# Nanobody variants against a HipA-like protein

The target is a HipA-like protein from Burkholderiales.

Target sequence: MPRRPALSSTGASLGGARPKANFTETDGSLWIGKFPARDDDRDIGAWEYVVHQLAQKAAIDVAPAKLIKLNNAFHTFCAQRFDRANSSRRFYALAMTLLRKTQSEGTSYLELAQFIRAQGDAEHADADLEQLFRRVAFNVAVGNRDDHLRNHGFVLGKTGWRLAPAFDVNPNIDKAEHVLNIDDVDNRPSLETVLSTAAFYGLGDVQARQIMNEVAMVVGHWQDAARRLRISGADIDLTAGAFSANKA

Starting nanobody, numbered sequentially along the chain: DVQLVESGGGLVQPGGSLRLSCAASGFTSSLKYMGWFRQAPGKEREFIGAISLSSGRAWYAYSEKGRFTISRDNSKNTLYLQMNSLRPEDTAVYYCAANPRLRASSEYYDYWGQGTLVTVSS

Predicted complex (target, then binder):
């Protein structure tokens, strides 16, 4: 019989909240599992894992993850937690909190970049800006359009904030536009728009194009990655619109 | 049509400051963003930053954090670039540009000034 974990809205968008549970692995590491919902008509956990594998190959910093199947239902996506410490002090914060926002709409990825420049750890700010640019390109390419500020986080380092591992990255077929703006006003999925903003991340044109090409090439294998997880052809056809902005 | 005219360039010693101006005239009510680029000899045009004419918010390229400030005088249709702690590598022709959207690539800007030369040398 399938387990029914308590519903949790922690870290989830209101439109996509899933049952979640924390668990500890035998090595002591803390994990979160995202379980299938009763009304799911496709394997959402498997799709999050497809995109997670693509993110790793695209040099995006993500926490360890795995898929499990607790019965013959859809998959449970599990990821290692990075937002907790064993100390009594909090050193992880959401971008929404750090930018002092009450909503994500009208906010841009450029504000995350400006935050890194202003408050970032001095030794790592350049690398974190490059990583953020790579994530913006990736989110456009995989159709991670439900990209709220609550889905971006920072970890406190010695001299400032560090960009946390990416989390809650999903292909979205229900939205035509991103929640966050790519430039200061345009939230339409476009890799050309991403490229046009590269200097805000400290990137020259050549370097930015190389990063975008790397991301686009990796994401271009999304169908093969889905087939390796035995996602059905019908589900692949249904989900293809999420990847439509991944064009060179 | 829109005309942009830069001024304020010249020779300055390392560590010095300089304030560039860009006067906009013509059908300026249709402009949404104004910004600064520079081009050092033998290099491509480099984005410095831009200001939203509606919100007054300035957006900066990474490379010049804290040394350069973009501001605007709405009453005179004038954009400013305040440059502090100048270095020899800041030697370039500085361009004012305007565009309906916020972009960092010169190819997206519709209107350009003629440029003003800044030389940082002892």
């Amino acid at each position: 019989m399938p387990r029914r974990p308590a519903l949790s809205s922690t870290g989830a968008s209101l439109g996509g909240a899933r049952p979640k549970a924390n668990f500890t692995e035998t090595d002591g590491s803390l994990w979160i599992g995202k379980f299938p919902a009763r009304d799911d008509d496709r394997d959402i956990g498997a799709w999050e894992y497809v995109v997670h594998q693509l993110a790793q190959k695209a040099a995006i910093d993500v926490a360890p993850a795995k898929l499990i199947k607790l019965n013959n239902a859809f998959h449970t996506f599990c990821a290692q937690r990075f937002d907790r410490a064993n100390s009594s002090r909090r050193f992880y914060a959401l971008a929404m909190t750090l930018l002092r926002k009450t909503q994500s709409e009208g906010t841009s990825y450029l504000e995350l970049a400006q935050f890194i420049r202003a408050q970032g750890d001095a030794e790592h700010a350049d690398a974190d800006l490059e990583q953020l640019f790579r994530r913006v390109a990736f989110n456009v390419a995989v159709g991670n359009r439900d990209d709220h500020l609550r889905n971006h986080g920072f970890v406190l380092g010695k001299t400032g904030w560090r960009l946390a591992p990416a989390f809650d990255v999903n292909p979205n077929i229900d939205k035509a536009e991103h929640v966050l703006n790519i430039d200061d006003v345009d939230n339409r999925p476009s890799l050309e728009t991403v490229l046009s903003t590269a200097a805000f991340y400290g990137l020259g044109d050549v370097q930015a194009r190389q990063i975008m090409n790397e991301v686009a090439m990796v994401v271009g294998h999304w169908q093969d990655a889905a087939r390796r997880l035995r996602i059905s052809g019908a589900d692949i056809d249904l989900t293809a619109g999420a990847f439509s902005a991944n064009k060179a | 049509d829109v005309q942009l005219v830069e001024s304020g360039g010249g020779l300055v010693q390392p560590g010095g400051s300089l304030r560039l101006s860009c006067a906009a005239s013509g059908f300026t009510s249709s402009l949404k963003y104004m910004g600064w680029f520079r081009q050092a000899p033998g290099k491509e045009r480099e984005f410095i930053g831009a200001i939203s004419l509606s919100s007054g918010r300035a957006w900066y390229a990474y490379s010049e954090k804290g040394r350069f400030t973009i501001s605007r005088d709405n009453s005179k249709n004038t954009l400013y670039l305040q440059m502090n702690s100048l270095r020899p590598e800041d030697t370039a022709v500085y361009y004012c540009a305007a565009n309906p959207r916020l972009r960092a690539s010169s190819e997206y800007y519709d209107y350009w000034g003629q440029g003003t030369l800044v030389t940082v040398s002892s």

Every structure and binding outcome described here is computed rather than measured.

## Trial 1: Tyr33→Asp and Tyr108→His

Together, Tyr33→Asp in CDR1 and Tyr108→His in CDR3 are predicted to diminish binding greatly. In the starting nanobody, Tyr33 lies against target Asp184 and hydrogen-bonds to it, while Tyr108 hydrogen-bonds to target Glu192 and rests on Ser196. The variant cannot be placed reliably, so its contacts are unknown. An aspartate facing Asp184 would probably be repelled, but neither mutation is tested alone. The starting nanobody remains the working design.

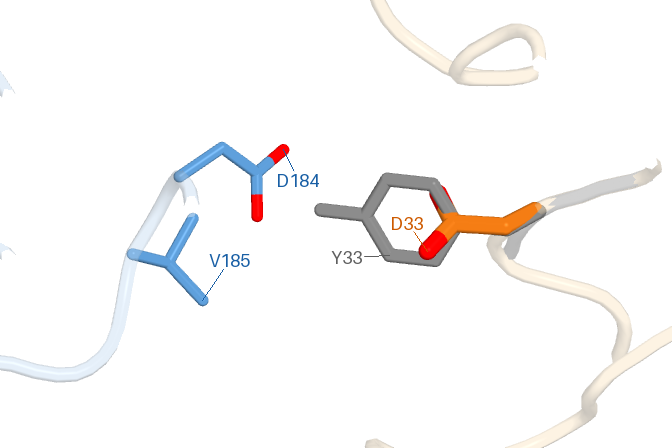
Tyr33→Asp laid onto the earlier design's pose, with the old side chain in gray, the new one in orange, and target Asp184 and Val185 in blue. Dashes in these pictures mark polar contacts in a single prediction; the text goes by what most predictions agree on, which may be fewer bonds.

## Trial 2: Ala104→Glu

With Ala104→Glu in CDR3, predicted affinity decreases. The alanine makes a backbone-to-backbone hydrogen bond with target Ser196 and sits against Thr197 and Phe200. Glutamate touches target Ala199 and Phe200 but lacks that bond. Elsewhere, binder Tyr108 loses its hydrogen bond to target Glu192, while binder Arg57 gains one to target Gln114. A long, charged side chain probably fits poorly so close to this helix, and the mutation is dropped.

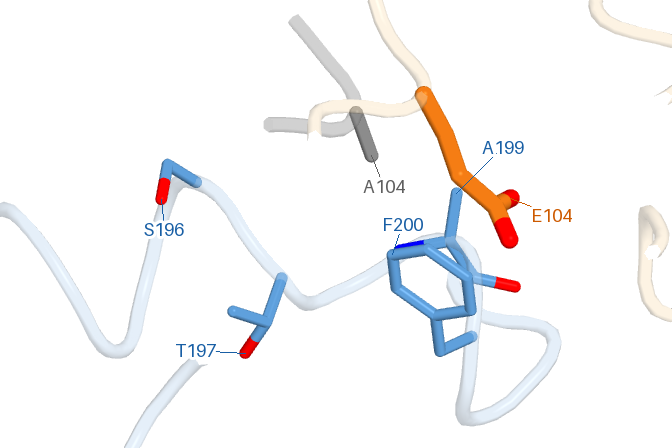
Ala104→Glu beside target Ser196, Thr197, Ala199 and Phe200.

## Trial 3: Trp59→Gln

The CDR2 variant Trp59→Gln is predicted to bind far more weakly. Tryptophan spans target Leu110, Glu111, Gln114, Asp184 and Phe200. No dependable binding arrangement emerges for the variant, but a smaller, polar glutamine is unlikely to cover the leucine and phenylalanine as the broad indole ring does. The working design keeps Trp59.

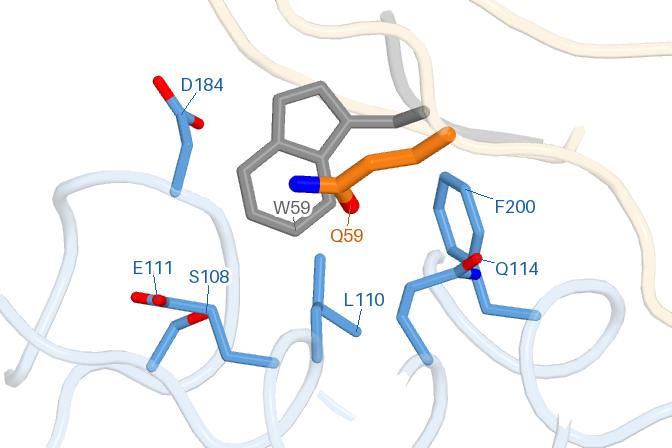
Trp59→Gln among target Leu110, Glu111, Gln114, Asp184 and Phe200.

## Trial 4: Tyr33→Asp and Trp59→Met

Pairing Tyr33→Asp with Trp59→Met is expected to hurt binding. Binder Asp33 replaces the hydrogen bond to target Asp184 with a close approach of two negative charges. Methionine still reaches target Leu110, Gln114 and Phe200, but not Glu111 or Asp184. Its hydrophobic chain may preserve part of tryptophan's role, although the two effects cannot be separated. Neither mutation is kept.

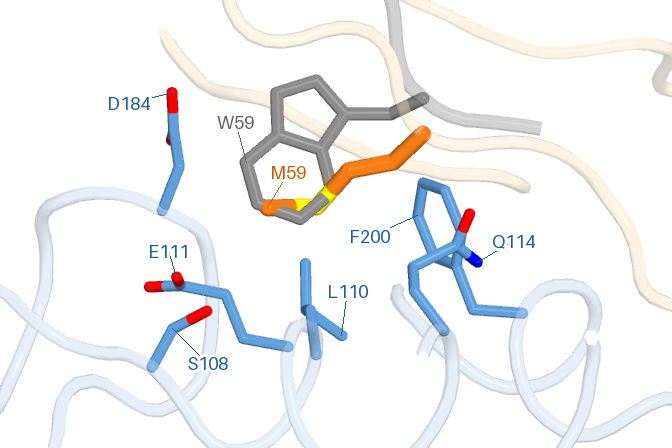
Trp59→Met with target Leu110, Glu111, Gln114, Asp184 and Phe200.

## Trial 5: Arg101→Glu

Arg101→Glu in CDR3 is predicted to boost binding. The arginine forms a salt bridge with target Asp186, but also sits near the positive charge of target Arg188. Glutamate makes no lasting contact with the target. Relief of the repulsion may therefore outweigh the lost salt bridge, which can be worth little when water competes for the charges. This variant becomes the working design.

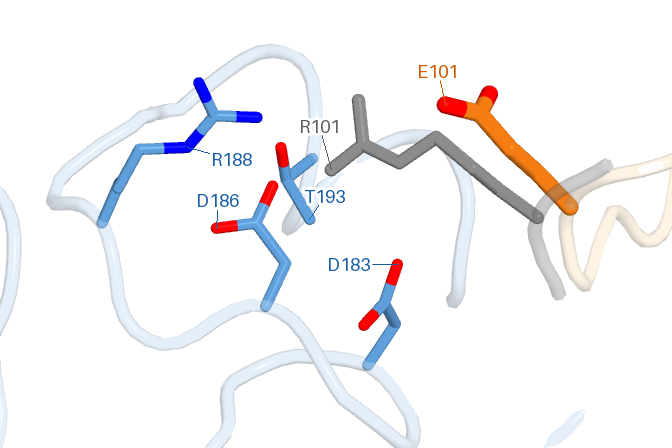
Arg101→Glu near target Asp183, Asp186, Arg188 and Thr193.

## Trial 6: Arg103→Tyr

After Arg103→Tyr in CDR3, predicted affinity falls sharply. Both side chains lie against target Ser196, but only arginine forms a salt bridge with target Asp183. The neighboring binder residue, Leu102, also loses contact with target Asp184. This acidic loop appears to favor a positive partner here, which a neutral ring cannot supply. Arg103 stays.

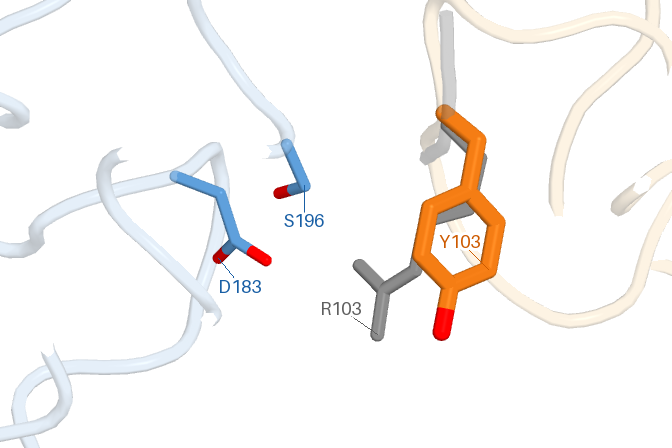
Arg103→Tyr with target Asp183 and Ser196.

## Trial 7: Leu31→Ile and Ala104→Gly

The variant carrying Leu31→Ile in CDR1 and Ala104→Gly in CDR3 is predicted to bind more tightly. Neither side chain at binder position 31 contacts the target consistently. In the working design, Ala104 touches target Ala199 and Phe200 but lacks the backbone hydrogen bond to Ser196 seen at the start. Glycine gives up those contacts and makes the bond.

With no side chain and a more flexible backbone, glycine may let the loop settle against the helix, though a contribution from Ile31 cannot be excluded. Both mutations join Glu101 in the working design.

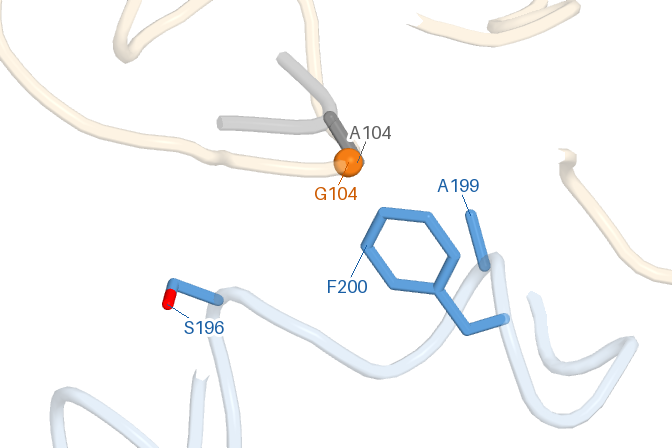
Ala104→Gly beside target Ser196, Ala199 and Phe200.

## Trial 8: Ser52→Arg and Leu102→Pro

Combining Ser52→Arg in CDR2 with Leu102→Pro in CDR3 is expected to hurt binding badly. The serine only grazes target Asp184, whereas arginine forms a salt bridge with it. Proline keeps the leucine's contact with Asp184 but no longer reaches target Phe200. Binder Glu107 also ceases to sit near the like charge of target Asp205. Lost hydrophobic contact or proline's rigid backbone may outweigh these apparent electrostatic gains, or the arginine may itself crowd the site. Both mutations are discarded.

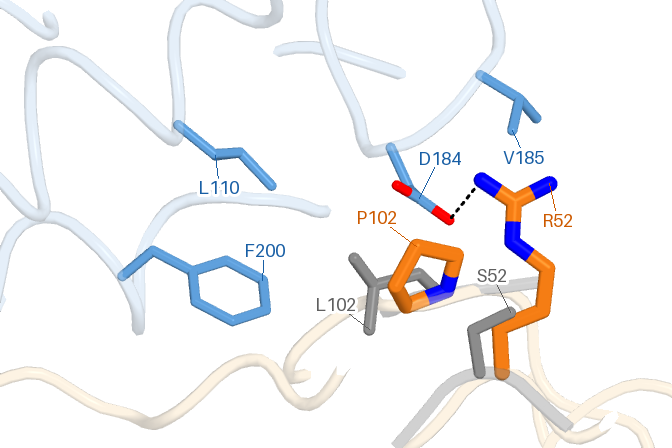
Leu102→Pro and Ser52→Arg with target Leu110, Asp184, Val185 and Phe200.

## Trial 9: Gly104→Asn and Tyr108→Leu

With Gly104→Asn and Tyr108→Leu, predicted affinity decreases steeply. Asparagine touches target Ala199 but loses glycine's backbone bond to Ser196. Leucine, which has no hydroxyl, keeps neither the tyrosine's hydrogen bond to target Glu192 nor its contact with Ser196. CDR3 thus loses its hold on this helix at both positions, which probably matters more than the accompanying separation of binder Glu107 from target Asp205. The working design is unchanged.

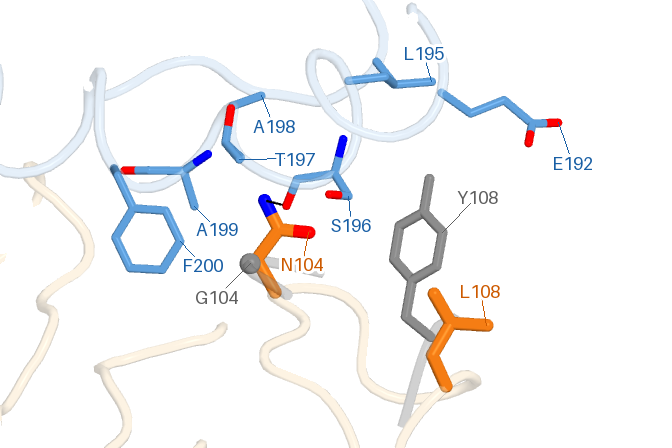
Gly104→Asn and Tyr108→Leu along target Glu192 and Leu195 through Phe200.

## Trial 10: Arg57→Lys and Leu102→Ile

Arg57→Lys in CDR2 and Leu102→Ile in CDR3 are together predicted to diminish binding greatly. The arginine forms a salt bridge with target Glu111, while lysine, despite its equal charge, finds no stable partner. Isoleucine retains the leucine's contacts with target Asp184 and Phe200 and adds Asp183. Lysine's shorter reach is a plausible cause, but isoleucine's branching near the backbone could also strain the loop. Neither is carried forward.

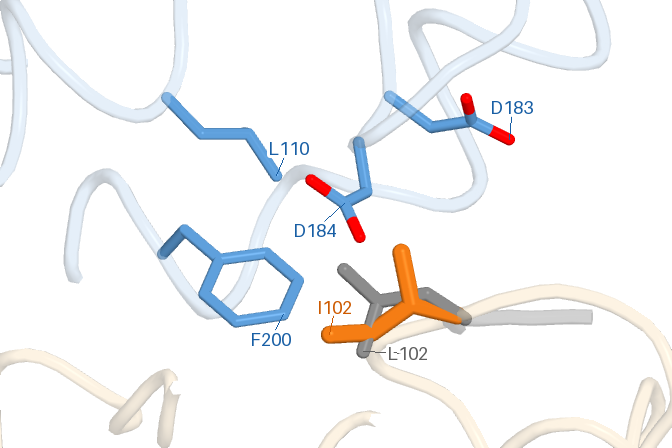
Leu102→Ile among target Leu110, Asp183, Asp184 and Phe200.

## Trial 11: Tyr33→Leu and Ser52→Thr

A nanobody with Tyr33→Leu and Ser52→Thr is predicted to bind much more weakly. Both original residues face target Asp184, the tyrosine hydrogen-bonding to it and the serine just brushing it. The variant's placement is too uncertain to assign contacts. Leucine cannot supply the hydrogen bond, and threonine's extra methyl might crowd the site, so either could contribute. Tyr33 and Ser52 remain.

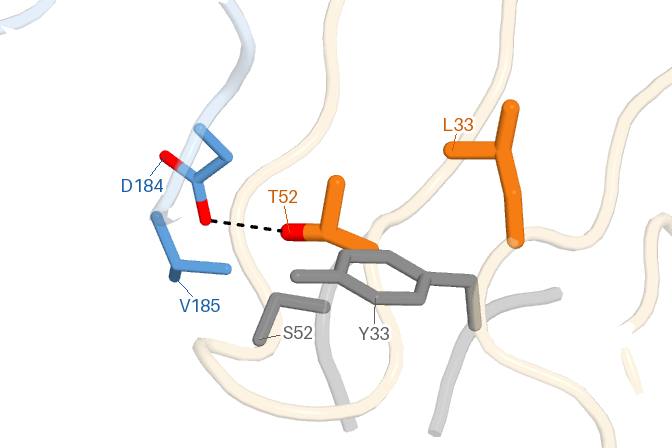
Tyr33→Leu and Ser52→Thr near target Asp184 and Val185.

## Trial 12: Ser105→Gly and Tyr108→Thr

When CDR3 takes Ser105→Gly and Tyr108→Thr, predicted affinity falls. Neither new residue engages the target consistently. The serine has only a marginal contact with target Ser196 to lose, whereas the tyrosine both rests on Ser196 and hydrogen-bonds to Glu192. Threonine is probably too short to bring its hydroxyl to that glutamate, although glycine's flexibility may also play a part. The pair is set aside.

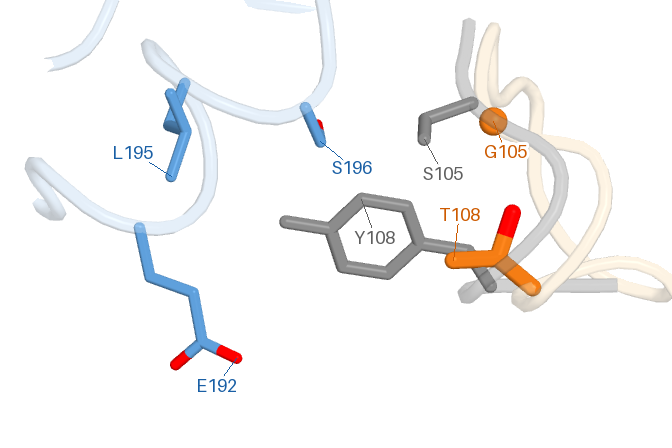
Tyr108→Thr and Ser105→Gly with target Glu192, Leu195 and Ser196.

## Trial 13: Leu102→Phe

On its own, Leu102→Phe is expected to hurt binding severely. The ring keeps the leucine's contacts with target Asp184 and Phe200 and also reaches Leu110 and Asp183. Binder Trp59 gains a contact with target Ser108 and a hydrogen bond to Asp184, while binder Arg103 loses a hydrogen bond to target Ser196. These changes, mostly gains, do not readily explain so large a drop, though the bulkier ring may disturb the loop. Leu102 is retained.

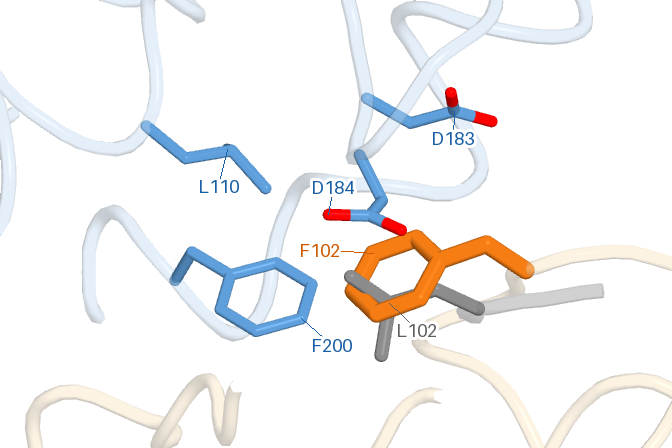
Leu102→Phe among target Leu110, Asp183, Asp184 and Phe200.

## Trial 14: Tyr33→Phe and Gly104→Ser

With Tyr33→Phe and Gly104→Ser, predicted affinity falls by a wide margin. Phenylalanine still lies against target Asp184 but lacks the hydroxyl that bonds to it. Serine keeps glycine's backbone bond to target Ser196, adds hydrogen bonds to the backbone of Ser196, Ala198 and Ala199, and touches Thr197, Ala199 and Phe200. Binder Glu107 is also no longer close to target Asp205. The missing tyrosine hydroxyl is the most visible loss, but a side chain at position 104 may carry a cost despite its new bonds. Neither mutation is adopted.

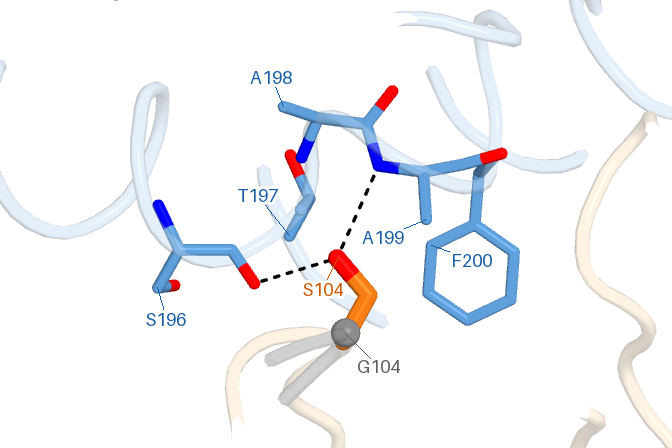
Gly104→Ser beside target Ser196 through Phe200.

## The best design

The best design overall is the working design from trial 7, which carries Leu31→Ile, Arg101→Glu and Ala104→Gly. It is predicted to bind far more tightly than the starting nanobody, and its interface is modelled with confidence.

Final sequence: DVQLVESGGGLVQPGGSLRLSCAASGFTSSIKYMGWFRQAPGKEREFIGAISLSSGRAWYAYSEKGRFTISRDNSKNTLYLQMNSLRPEDTAVYYCAANPELRGSSEYYDYWGQGTLVTVSS

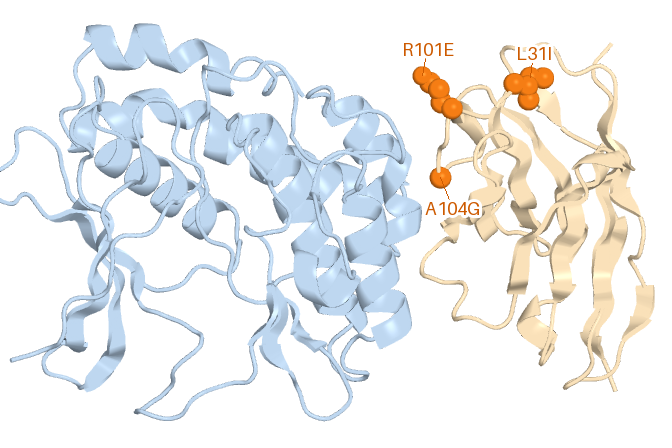
The whole final complex, with the target in pale blue, the binder in pale orange, and side chains that differ from the start as orange spheres.

## What this target wants from a binder

The predictions favor hydrophobic cover over target Leu110 and Phe200. Binder Trp59 spans both with its large ring, and Leu102 meets Phe200, where a bulkier phenylalanine is disfavored. Around this center, the target's acidic residues pair with tyrosine hydroxyls and arginines: binder Tyr33 with target Asp184, Tyr108 with Glu192, Arg57 with Glu111, and Arg103 with Asp183. Among these polar partners, only Arg103 is tested alone.

The framework also contributes, although no trial varies it. Binder Phe47 rests against target Ala199 and Phe200, and binder Tyr62 hydrogen-bonds to target Asp126 and Ala199. Binder Glu64 and Lys65 form salt bridges with target Arg117 and Asp126, respectively.

In CDR3, the predictions prefer glutamate to arginine at position 101, near target Arg188. They also appear to prefer glycine at position 104, where the backbone meets target Ser196. They argue against a long side chain at 104, a smaller polar one at 59, a neutral ring at 103 and, less directly, an acid at 33. Added contacts alone are a poor guide to predicted affinity, since several variants gain them and still fall well behind.